# Editing a nanobody against a bacterial VRR-NUC domain-containing protein

The target is a bacterial VRR-NUC domain-containing protein.

Target sequence: MRESGIQRNILKALNALPQTKAINLHGSAYMEAGTPDLLCVSKGRVYFLEVKRPGHKATSIQQHVQRAWRDAGARVAVVTSASEALQVVSQSYPDSNEG

Starting nanobody, numbered sequentially like the target: QVQLQESGGGLVQAGGSLRLSCAASGSSISGGIMDWDRQAPGKQRELVATITSKDSTNYADSVKGRFTISRDNAKNTVYLQMNSLKPEDTAVYYCNAFIQIRGQPAMDYWGQGTQVTVSS

Structure prediction before any mutation:
């Protein structure tokens, strides 16, 4: 199970959600070192997702960059699967008047 | 289990003030991002105010200068002080916490909401 396959599965799952758009930031030479792998905006909230294989941690530069994003109000999470990414981005609250 | 409980909503006249509280249990809020959202009937949910673990704050333009978000980590509680209330502030207000519990990714937790009604 390759990390690029996990990233692709996460993007597919997130982009299927209502009011949600996600993109891969990985590999751009113009990105700040430590930038998380994926950017997702869902229902007006900004998420950065760092994709790791199980047992791997963010590097010290990644942790520093993630803290800066969190301090600016972005939601930053480390995920290892599409299932975890959906848990992070899914929002549950009391029934709307649509129910 | 993380639980968020809002309180302090009610009926108030335009120009009045209310203070909402959001008490958290099952996890500390000290390392998290805390938001207040609101949803008026027939409208989409709106982010009203946010506060980070370093007390950096941001506000929706519609409430800037009138609402203040704050946090008391010792009481594990987030507040929204609402001054100069207007009828258009009428909504259900939801508390949200984006926090990490050991062994899980960081994720959003939501309260059940508290109704604020501002009469003209």
């Amino acid at each position: 199970m390759r990390e690029s396959g996990i990233q692709r599965n996460i993007l597919k799952a997130l982009n299927a959600l209502p009011q949600t758009k996600a993109i891969n930031l990985h590999g751009s030479a113009y990105m700040e070192a430590g930038t998380p792998d994926l950017l997702c905006v869902s229902k007006g909230r900004v998420y950065f997702l760092e994709v790791k294989r199980p047992g791997h941690k963010a590097t010290s530069i990644q942790q520093h960059v993630q803290r800066a994003w969190r301090d600016a109000g972005a939601r930053v999470a480390v995920v290892t699967s599409a299932s975890e990414a959906l848990q992070v981005v899914s929002q549950s609250y009391p029934d709307s008047n649509e129910g | 289990q993380v639980q968020l409980q809002e309180s302090g909503g009610g009926l108030v006249q335009a120009g009045g003030s209310l203070r909402l509280s959001c008490a958290a249990s099952g996890s500390s809020i000290s390392g998290g991002i805390m938001d207040w959202d609101r949803q008026a009937p027939g409208k989409q949910r709106e982010l009203v105010a946010t506060i980070t673990s370093k007390d950096s704050t941001n506000y929706a333009d519609s409430v800037k200068g009138r609402f203040t978000i704050s946090r008391d980590n010792a009481k594990n509680t987030v507040y929204l002080q609402m001054n100069s209330l207007k009828p258009e502030d009428t909504a259900v207000y939801y508390c949200n916490a984006f926090i990490q519990i050991r062994g899980q990714p960081a994720m959003d937790y939501w309260g059940q909401g508290t109704q604020v009604t501002v009469s003209s």

Every structure and binding effect described here is a computed prediction, and nothing has been measured.

## S53Y

Problem: What happens when the binder's Ser53, in CDR2, becomes tyrosine?

Solution: Predicted affinity is about unchanged, so the starting design remains the running best. Serine only grazes the target's Asp71. Tyrosine lies against the target's helical Arg70 and Asp71 and hydrogen-bonds to the Arg67 backbone, while the binder's Asp108 gains contact with target Gln91. Extra contacts evidently need not bring a predicted gain.

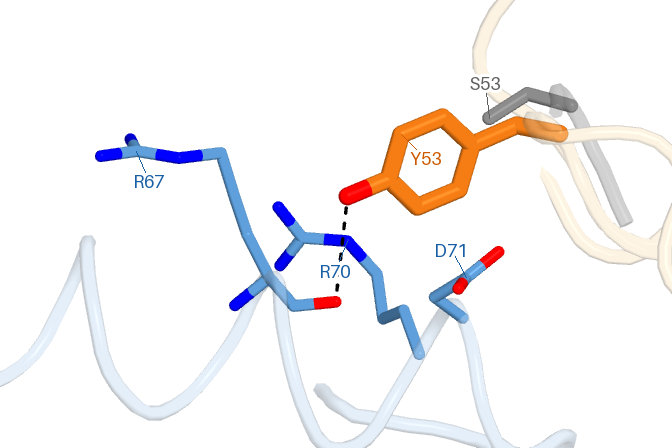
S53Y near target Arg67, Arg70 and Asp71, with the old side chain gray, the new one orange and target residues blue. In every panel, a dashed line is a polar contact in that particular model; the text goes by what most predictions agree on, which may be fewer bonds.

## G32A and Q104M

Problem: How does the binder fare with alanine replacing Gly32 in CDR1 and methionine replacing Gln104 in CDR3?

Solution: The pair is predicted to be helpful and becomes the running best. Position 32 has no persistent target contact before or after, and Met104 only brushes the target's Gln87, where glutamine had no stable partner. These contacts do not explain the result, and neither edit can be credited alone.

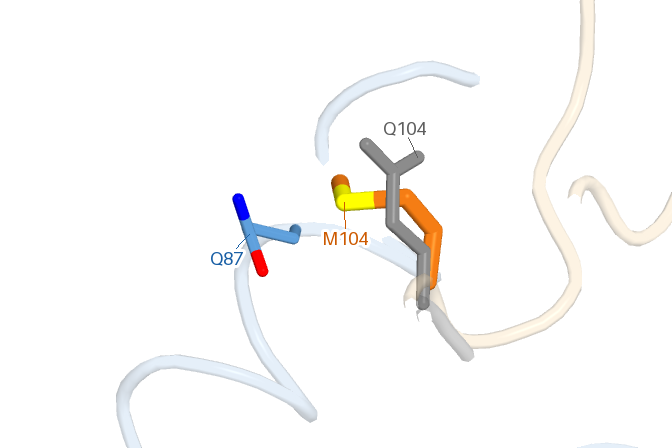
Q104M beside target Gln87.

## I33V and S53E

Problem: What follows from shortening the binder's CDR1 Ile33 to valine and turning Ser53 into glutamate?

Solution: Predicted affinity falls, and both edits are dropped. Ile33 rests on the target's Arg70, Gly73, Ala74 and Arg75, a patch that valine hardly reaches. In the running best, Ser53 hydrogen-bonds to target Asp71; glutamate loses that bond and brings like charges close. The binder's Arg45 and Trp110 also lose contacts. Either edit could be responsible.

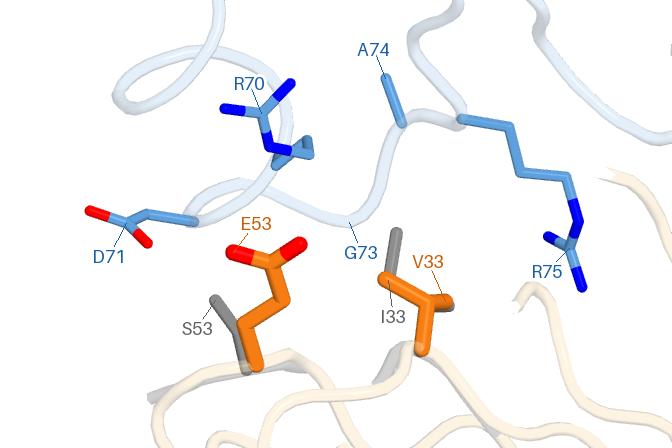
I33V and S53E with target Arg70, Asp71, Gly73, Ala74 and Arg75.

## I33N

Problem: How does polar asparagine do in place of the binder's Ile33?

Solution: The modelled interface deteriorates, so isoleucine stays. Asparagine hydrogen-bonds to the backbone of target Arg70 but gives up isoleucine's packing, and the binder's Phe98 loses contact with target Tyr47. The new bond apparently cannot replace a nonpolar side chain large enough to cover this patch.

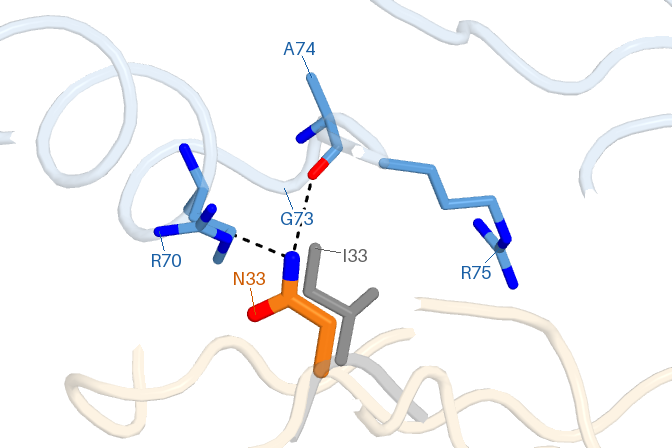
I33N with target Arg70, Gly73, Ala74 and Arg75.

## M107Q

Problem: What if the binder's Met107, in CDR3, becomes the similarly long but polar glutamine?

Solution: The edit is predicted to be harmless but offers no gain, and is not kept. Methionine leans on the target's Gln91, whereas glutamine only skims Gln87 and Val88. The binder's Trp110 also loses contact with target Pro94. These particular contacts seem to contribute little.

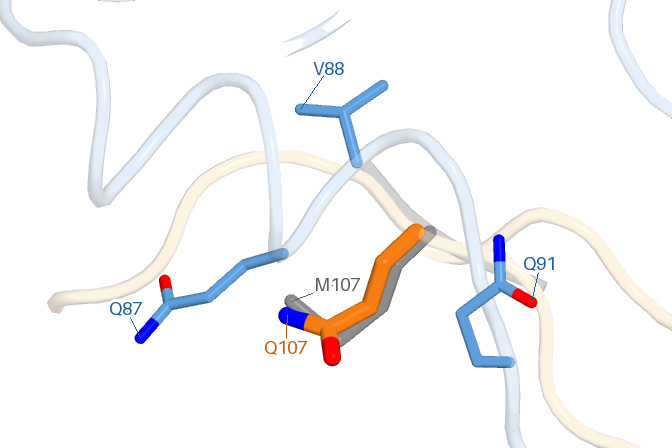
M107Q with target Gln87, Val88 and Gln91.

## P105F

Problem: What does phenylalanine do in place of the binder's CDR3 Pro105?

Solution: It brings a large predicted loss and is discarded. Proline nestles against Glu84 and Val88 on a target helix; with phenylalanine, the binder cannot be placed with confidence. Proline is compact and restricts its own backbone, so the edit may crowd the helix, loosen CDR3, or both.

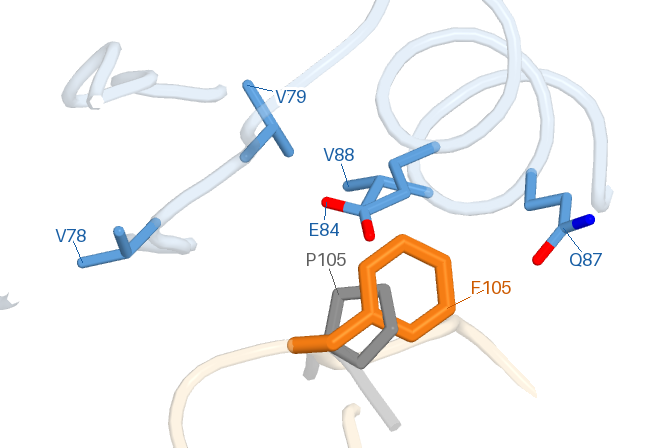
P105F with target Val78, Val79, Glu84, Gln87 and Val88.

## D108H

Problem: What comes of exchanging the binder's CDR3 Asp108 for histidine?

Solution: Predicted affinity rises, and this variant becomes the running best. Aspartate hydrogen-bonds to the target's Tyr47 and forms a salt bridge with its Arg75. Histidine gives up the bridge but keeps the hydrogen bond and adds packing against Tyr47. A small polar ring plausibly suits a tyrosine because it can do both jobs.

The surroundings shift too. The binder's Thr50 takes over from Asn96 in hydrogen-bonding to target Arg75. The binder's Leu47 replaces Trp110 against target Arg45, and Trp110 loses its bond to the target's Gln91 backbone.

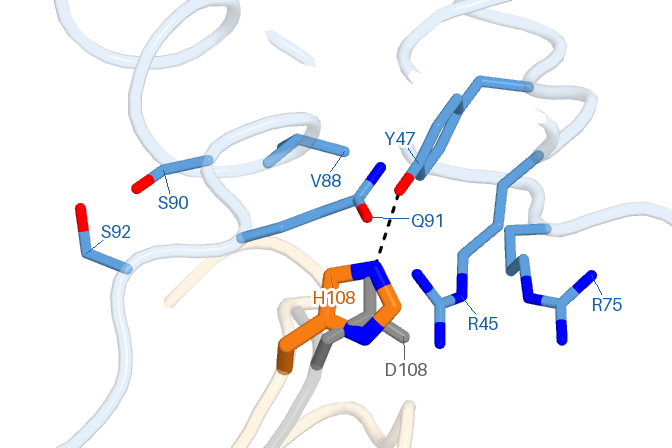
D108H with target residues including Arg45, Tyr47, Arg75 and Gln91.

## S56R

Problem: How does the binder respond to arginine at Ser56 in CDR2?

Solution: The modelled interface holds level, and the running best stands. Serine has only glancing contact with the target's Asp71, and arginine does little more with Asp71 and Ala72. Although the charges are opposite, no salt bridge appears, which suggests that this position is peripheral.

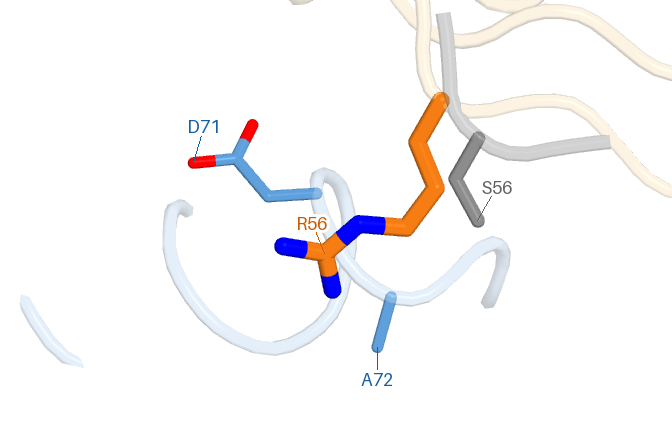
S56R near target Asp71 and Ala72.

## F98Q and P105M

Problem: What happens in the binder's CDR3 when Phe98 becomes glutamine and Pro105 becomes methionine?

Solution: The pair is predicted to be very harmful and is dropped. Phe98 normally lies against the target's Tyr47, Arg75 and Val88, with Pro105 also on Val88. The variant yields no reliable binding arrangement. Losing the aromatic surface or the rigid proline could each account for that.

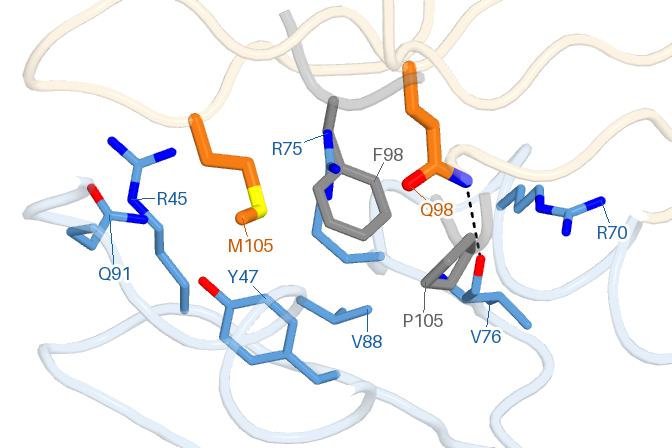
F98Q and P105M with target residues including Tyr47, Arg75 and Val88.

## F98Y and M107I

Problem: What about two conservative binder edits, Phe98 to tyrosine and Met107 to isoleucine?

Solution: Predicted affinity falls sharply, and neither is kept. Tyrosine stays on the target's Tyr47 and Arg75 but leaves Val88. Branched isoleucine loses the contact that Met107 now makes with target Gln87. The binder's Thr50 also parts from target Arg75, and its Ala106 from target Ala77. An added hydroxyl or a new branch may displace the loop, but their effects cannot be separated.

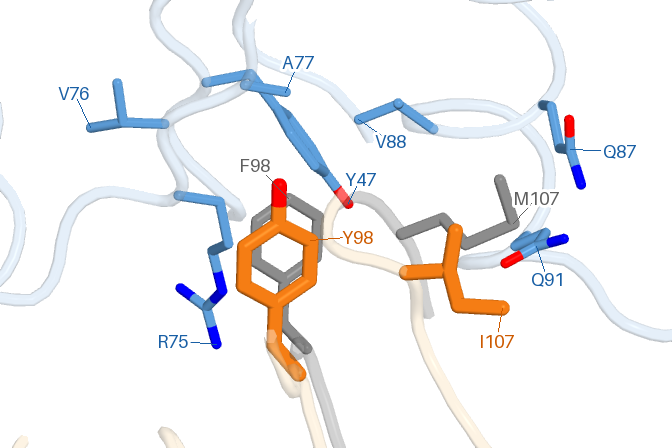
F98Y and M107I with target residues including Tyr47, Arg75, Gln87 and Val88.

## D35N and S53K

Problem: What results from changing the binder's CDR1 Asp35 to asparagine and Ser53 to lysine?

Solution: A large predicted loss results, and the running best stands. Asp35 forms salt bridges with the target's Arg45 and Arg75, while Ser53 at this stage merely grazes Asp71. The variant has no dependable docked structure. The lost negative charge is the likelier cause, though this pair cannot establish it.

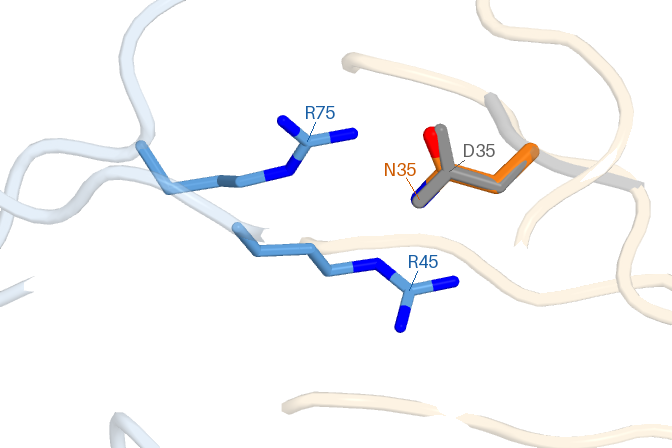
D35N with target Arg45 and Arg75, the variant overlaid on the earlier design's pose.

## F98E and P105Y

Problem: How does the binder do with glutamate at Phe98 and tyrosine at Pro105?

Solution: The modelled interface deteriorates severely, and both edits are discarded. No trustworthy pose emerges. Glutamate could in principle pair with the target's Arg75, but it lacks phenylalanine's broad face for Tyr47 and Val88. Tyrosine at 105 also resembles the phenylalanine already predicted to be harmful there, so it might suffice to explain the result.

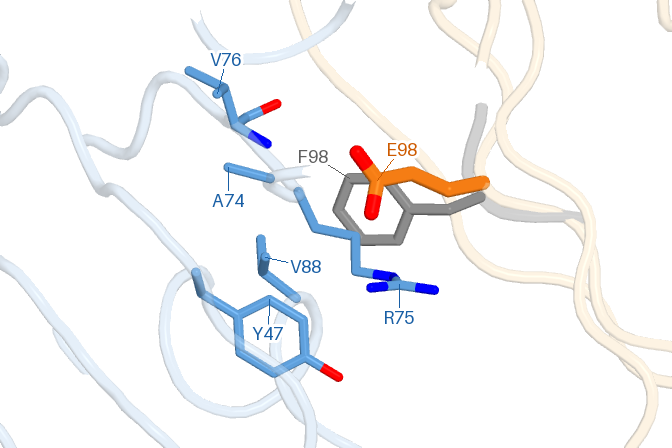
F98E with target residues including Tyr47, Arg75 and Val88, the variant overlaid on the earlier design's pose.

## T50S and H108Y

Problem: What if the binder's Thr50, in CDR2, becomes serine and His108 becomes tyrosine?

Solution: Predicted affinity drops steeply, so neither edit carries forward. Serine loses threonine's hydrogen bond to the target's Arg75. Tyr108 hydrogen-bonds to target Arg45 and Arg75 and lies against Arg45, Tyr47 and Gln91, but lacks histidine's bond to Tyr47. Meanwhile the binder's Phe98 leaves target Tyr47, and Pro105 leaves target Val88. The larger ring may make its contacts at its neighbours' expense, although serine could share the blame.

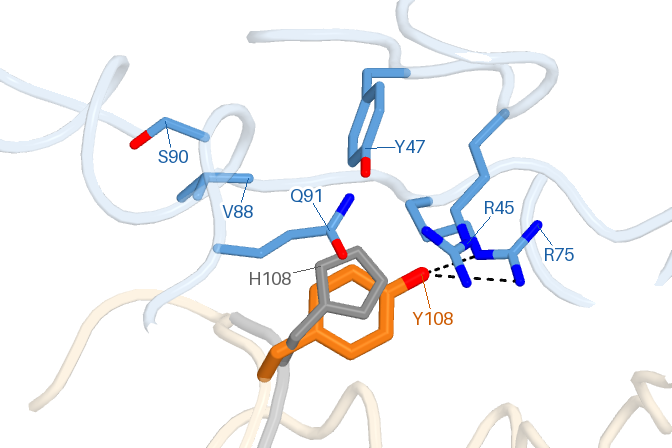
H108Y with target residues including Arg45, Tyr47, Arg75 and Gln91.

## I33V

Problem: What does valine at the binder's position 33 do by itself?

Solution: It is predicted to be harmful, and Ile33 stays. Isoleucine now rests on the target's Gly73 and Arg75, while valine makes only faint contact with Arg70, Ala74 and Arg75. The binder's Thr50 also loses its bond to target Arg75. Valine is nonpolar too, so reach appears to matter as well as chemistry.

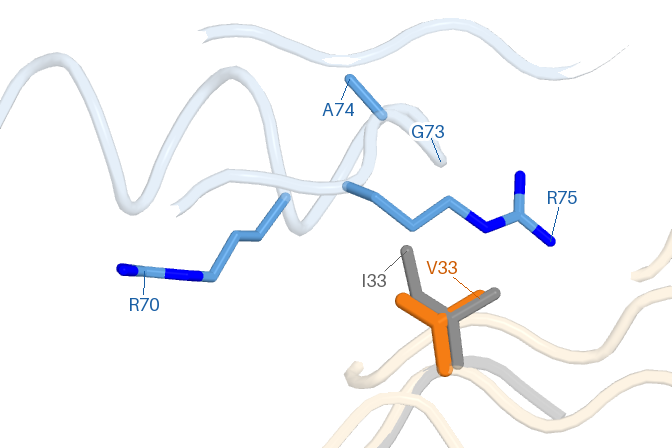
I33V with target Arg70, Gly73, Ala74 and Arg75.

## K54R and P105I

Problem: How does the binder fare when CDR2 Lys54 becomes arginine and Pro105 becomes isoleucine?

Solution: The outcome is a predicted loss, and the pair is dropped. Arginine keeps lysine's packing on the target's Asp71 and adds a salt bridge, while isoleucine retains proline's contacts with Glu84 and Val88. The binder's Trp110 gains target Arg45, but Phe98 loses target Tyr47 and Met107 loses target Gln87. Proline may help position the rest of CDR3, though neither edit is isolated.

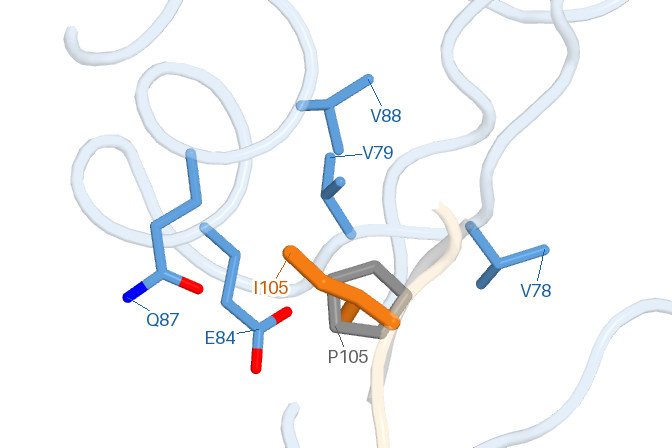
P105I with target Val78, Val79, Glu84, Gln87 and Val88.

## H108F

Problem: What happens when phenylalanine replaces the binder's His108?

Solution: The edit is predicted to be very harmful, so histidine stays. The binder no longer settles into a credible pose. Phenylalanine is larger and cannot hydrogen-bond to the target's Tyr47. That bond is present with aspartate and histidine and absent with tyrosine, suggesting that an aromatic ring alone is not enough.

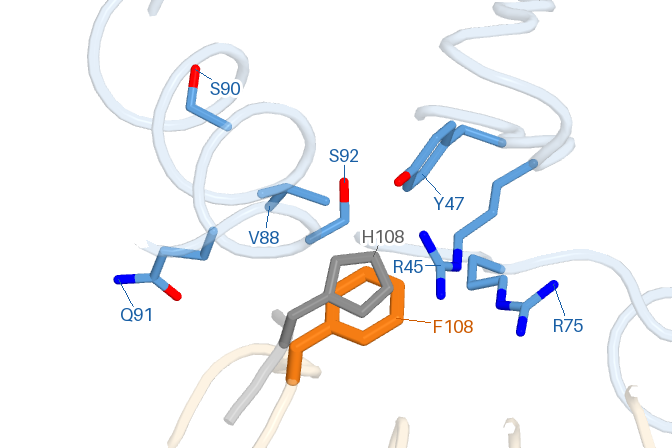
H108F with target residues including Arg45, Tyr47, Arg75 and Gln91.

## D35N

Problem: What does asparagine at the binder's position 35 do alone?

Solution: Predicted affinity falls heavily, and Asp35 is retained. The binder's placement becomes uncertain. Asparagine has nearly aspartate's shape but no charge, so the salt bridges to the target's Arg45 and Arg75 are probably what matters. This edit could also explain the earlier result with S53K.

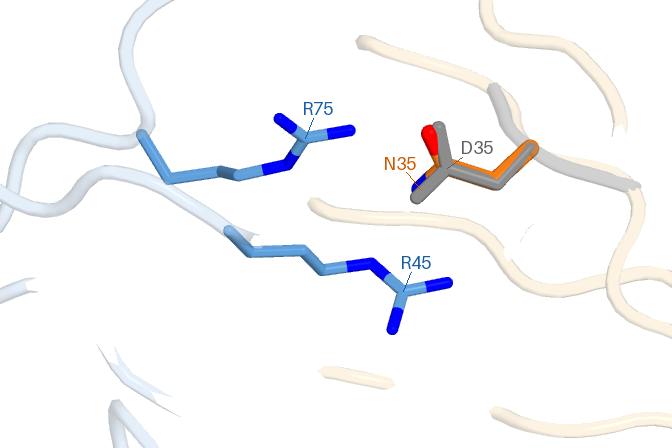
D35N with target Arg45 and Arg75, the variant superimposed on the earlier design's pose.

## T52Q and F98Y

Problem: What follows when the binder's CDR2 Thr52 becomes glutamine and Phe98 becomes tyrosine?

Solution: The modelled interface deteriorates greatly, and the running best stands. Thr52 only brushes the target's Arg70, Asp71 and Gly73, whereas Phe98 is well seated on Tyr47, Arg75 and Val88. The variant cannot be docked reliably. Both variants with Tyr98 show large predicted losses, which casts suspicion on the hydroxyl, but the longer Gln52 might also crowd the target.

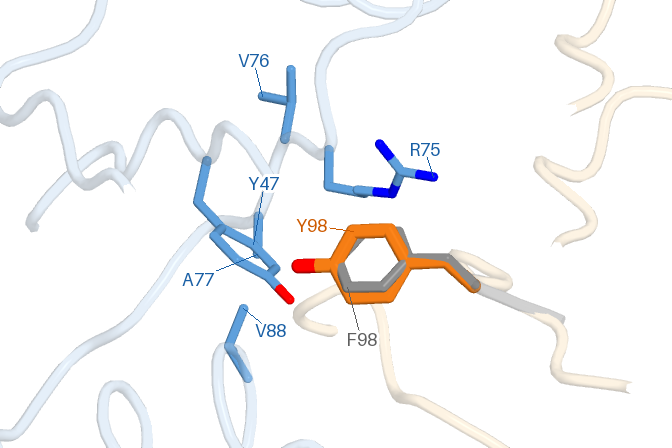
F98Y with target residues including Tyr47, Arg75 and Val88, the variant overlaid on the earlier design's pose.

## The overall best design

The best design carries G32A, Q104M and D108H. It shows a large predicted gain over the start, with moderate confidence in its modelled interface.

Its sequence: QVQLQESGGGLVQAGGSLRLSCAASGSSISGAIMDWDRQAPGKQRELVATITSKDSTNYADSVKGRFTISRDNAKNTVYLQMNSLKPEDTAVYYCNAFIQIRGMPAMHYWGQGTQVTVSS

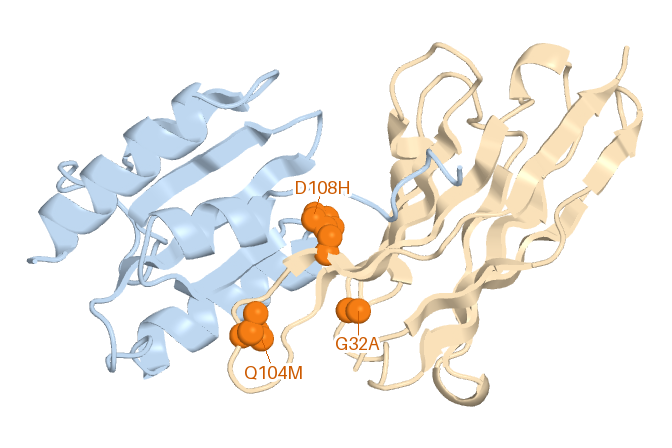
The whole final complex, with the target pale blue, the binder pale orange and side chains that differ from the start as orange spheres.

## What this target wants from a binder

The predictions favor negative charge facing the target's strand residues Arg45 and Arg75. The binder's Asp35 bridges both, supported by Asp37 and Leu47 at Arg45 and by Thr50 at Arg75. Beside target Tyr47, they favor a small ring that can hydrogen-bond, as His108 does.

They also favor well-fitted nonpolar side chains: the binder's Ile33 on target Gly73 and Arg75, Pro105 on Glu84 and Val88, and Phe98 on Tyr47, Arg75 and Val88. Every variant replacing Phe98 shows a large predicted loss, though each includes a second edit. Ala32 and Met104 are favored as a pair, for unclear reasons, while Tyr53, Arg56 and Gln107 make little predicted difference.

The predictions argue against neutralizing Asp35, shortening Ile33 or making it polar, replacing Pro105 with a bulky residue, and putting a larger aromatic ring at position 108.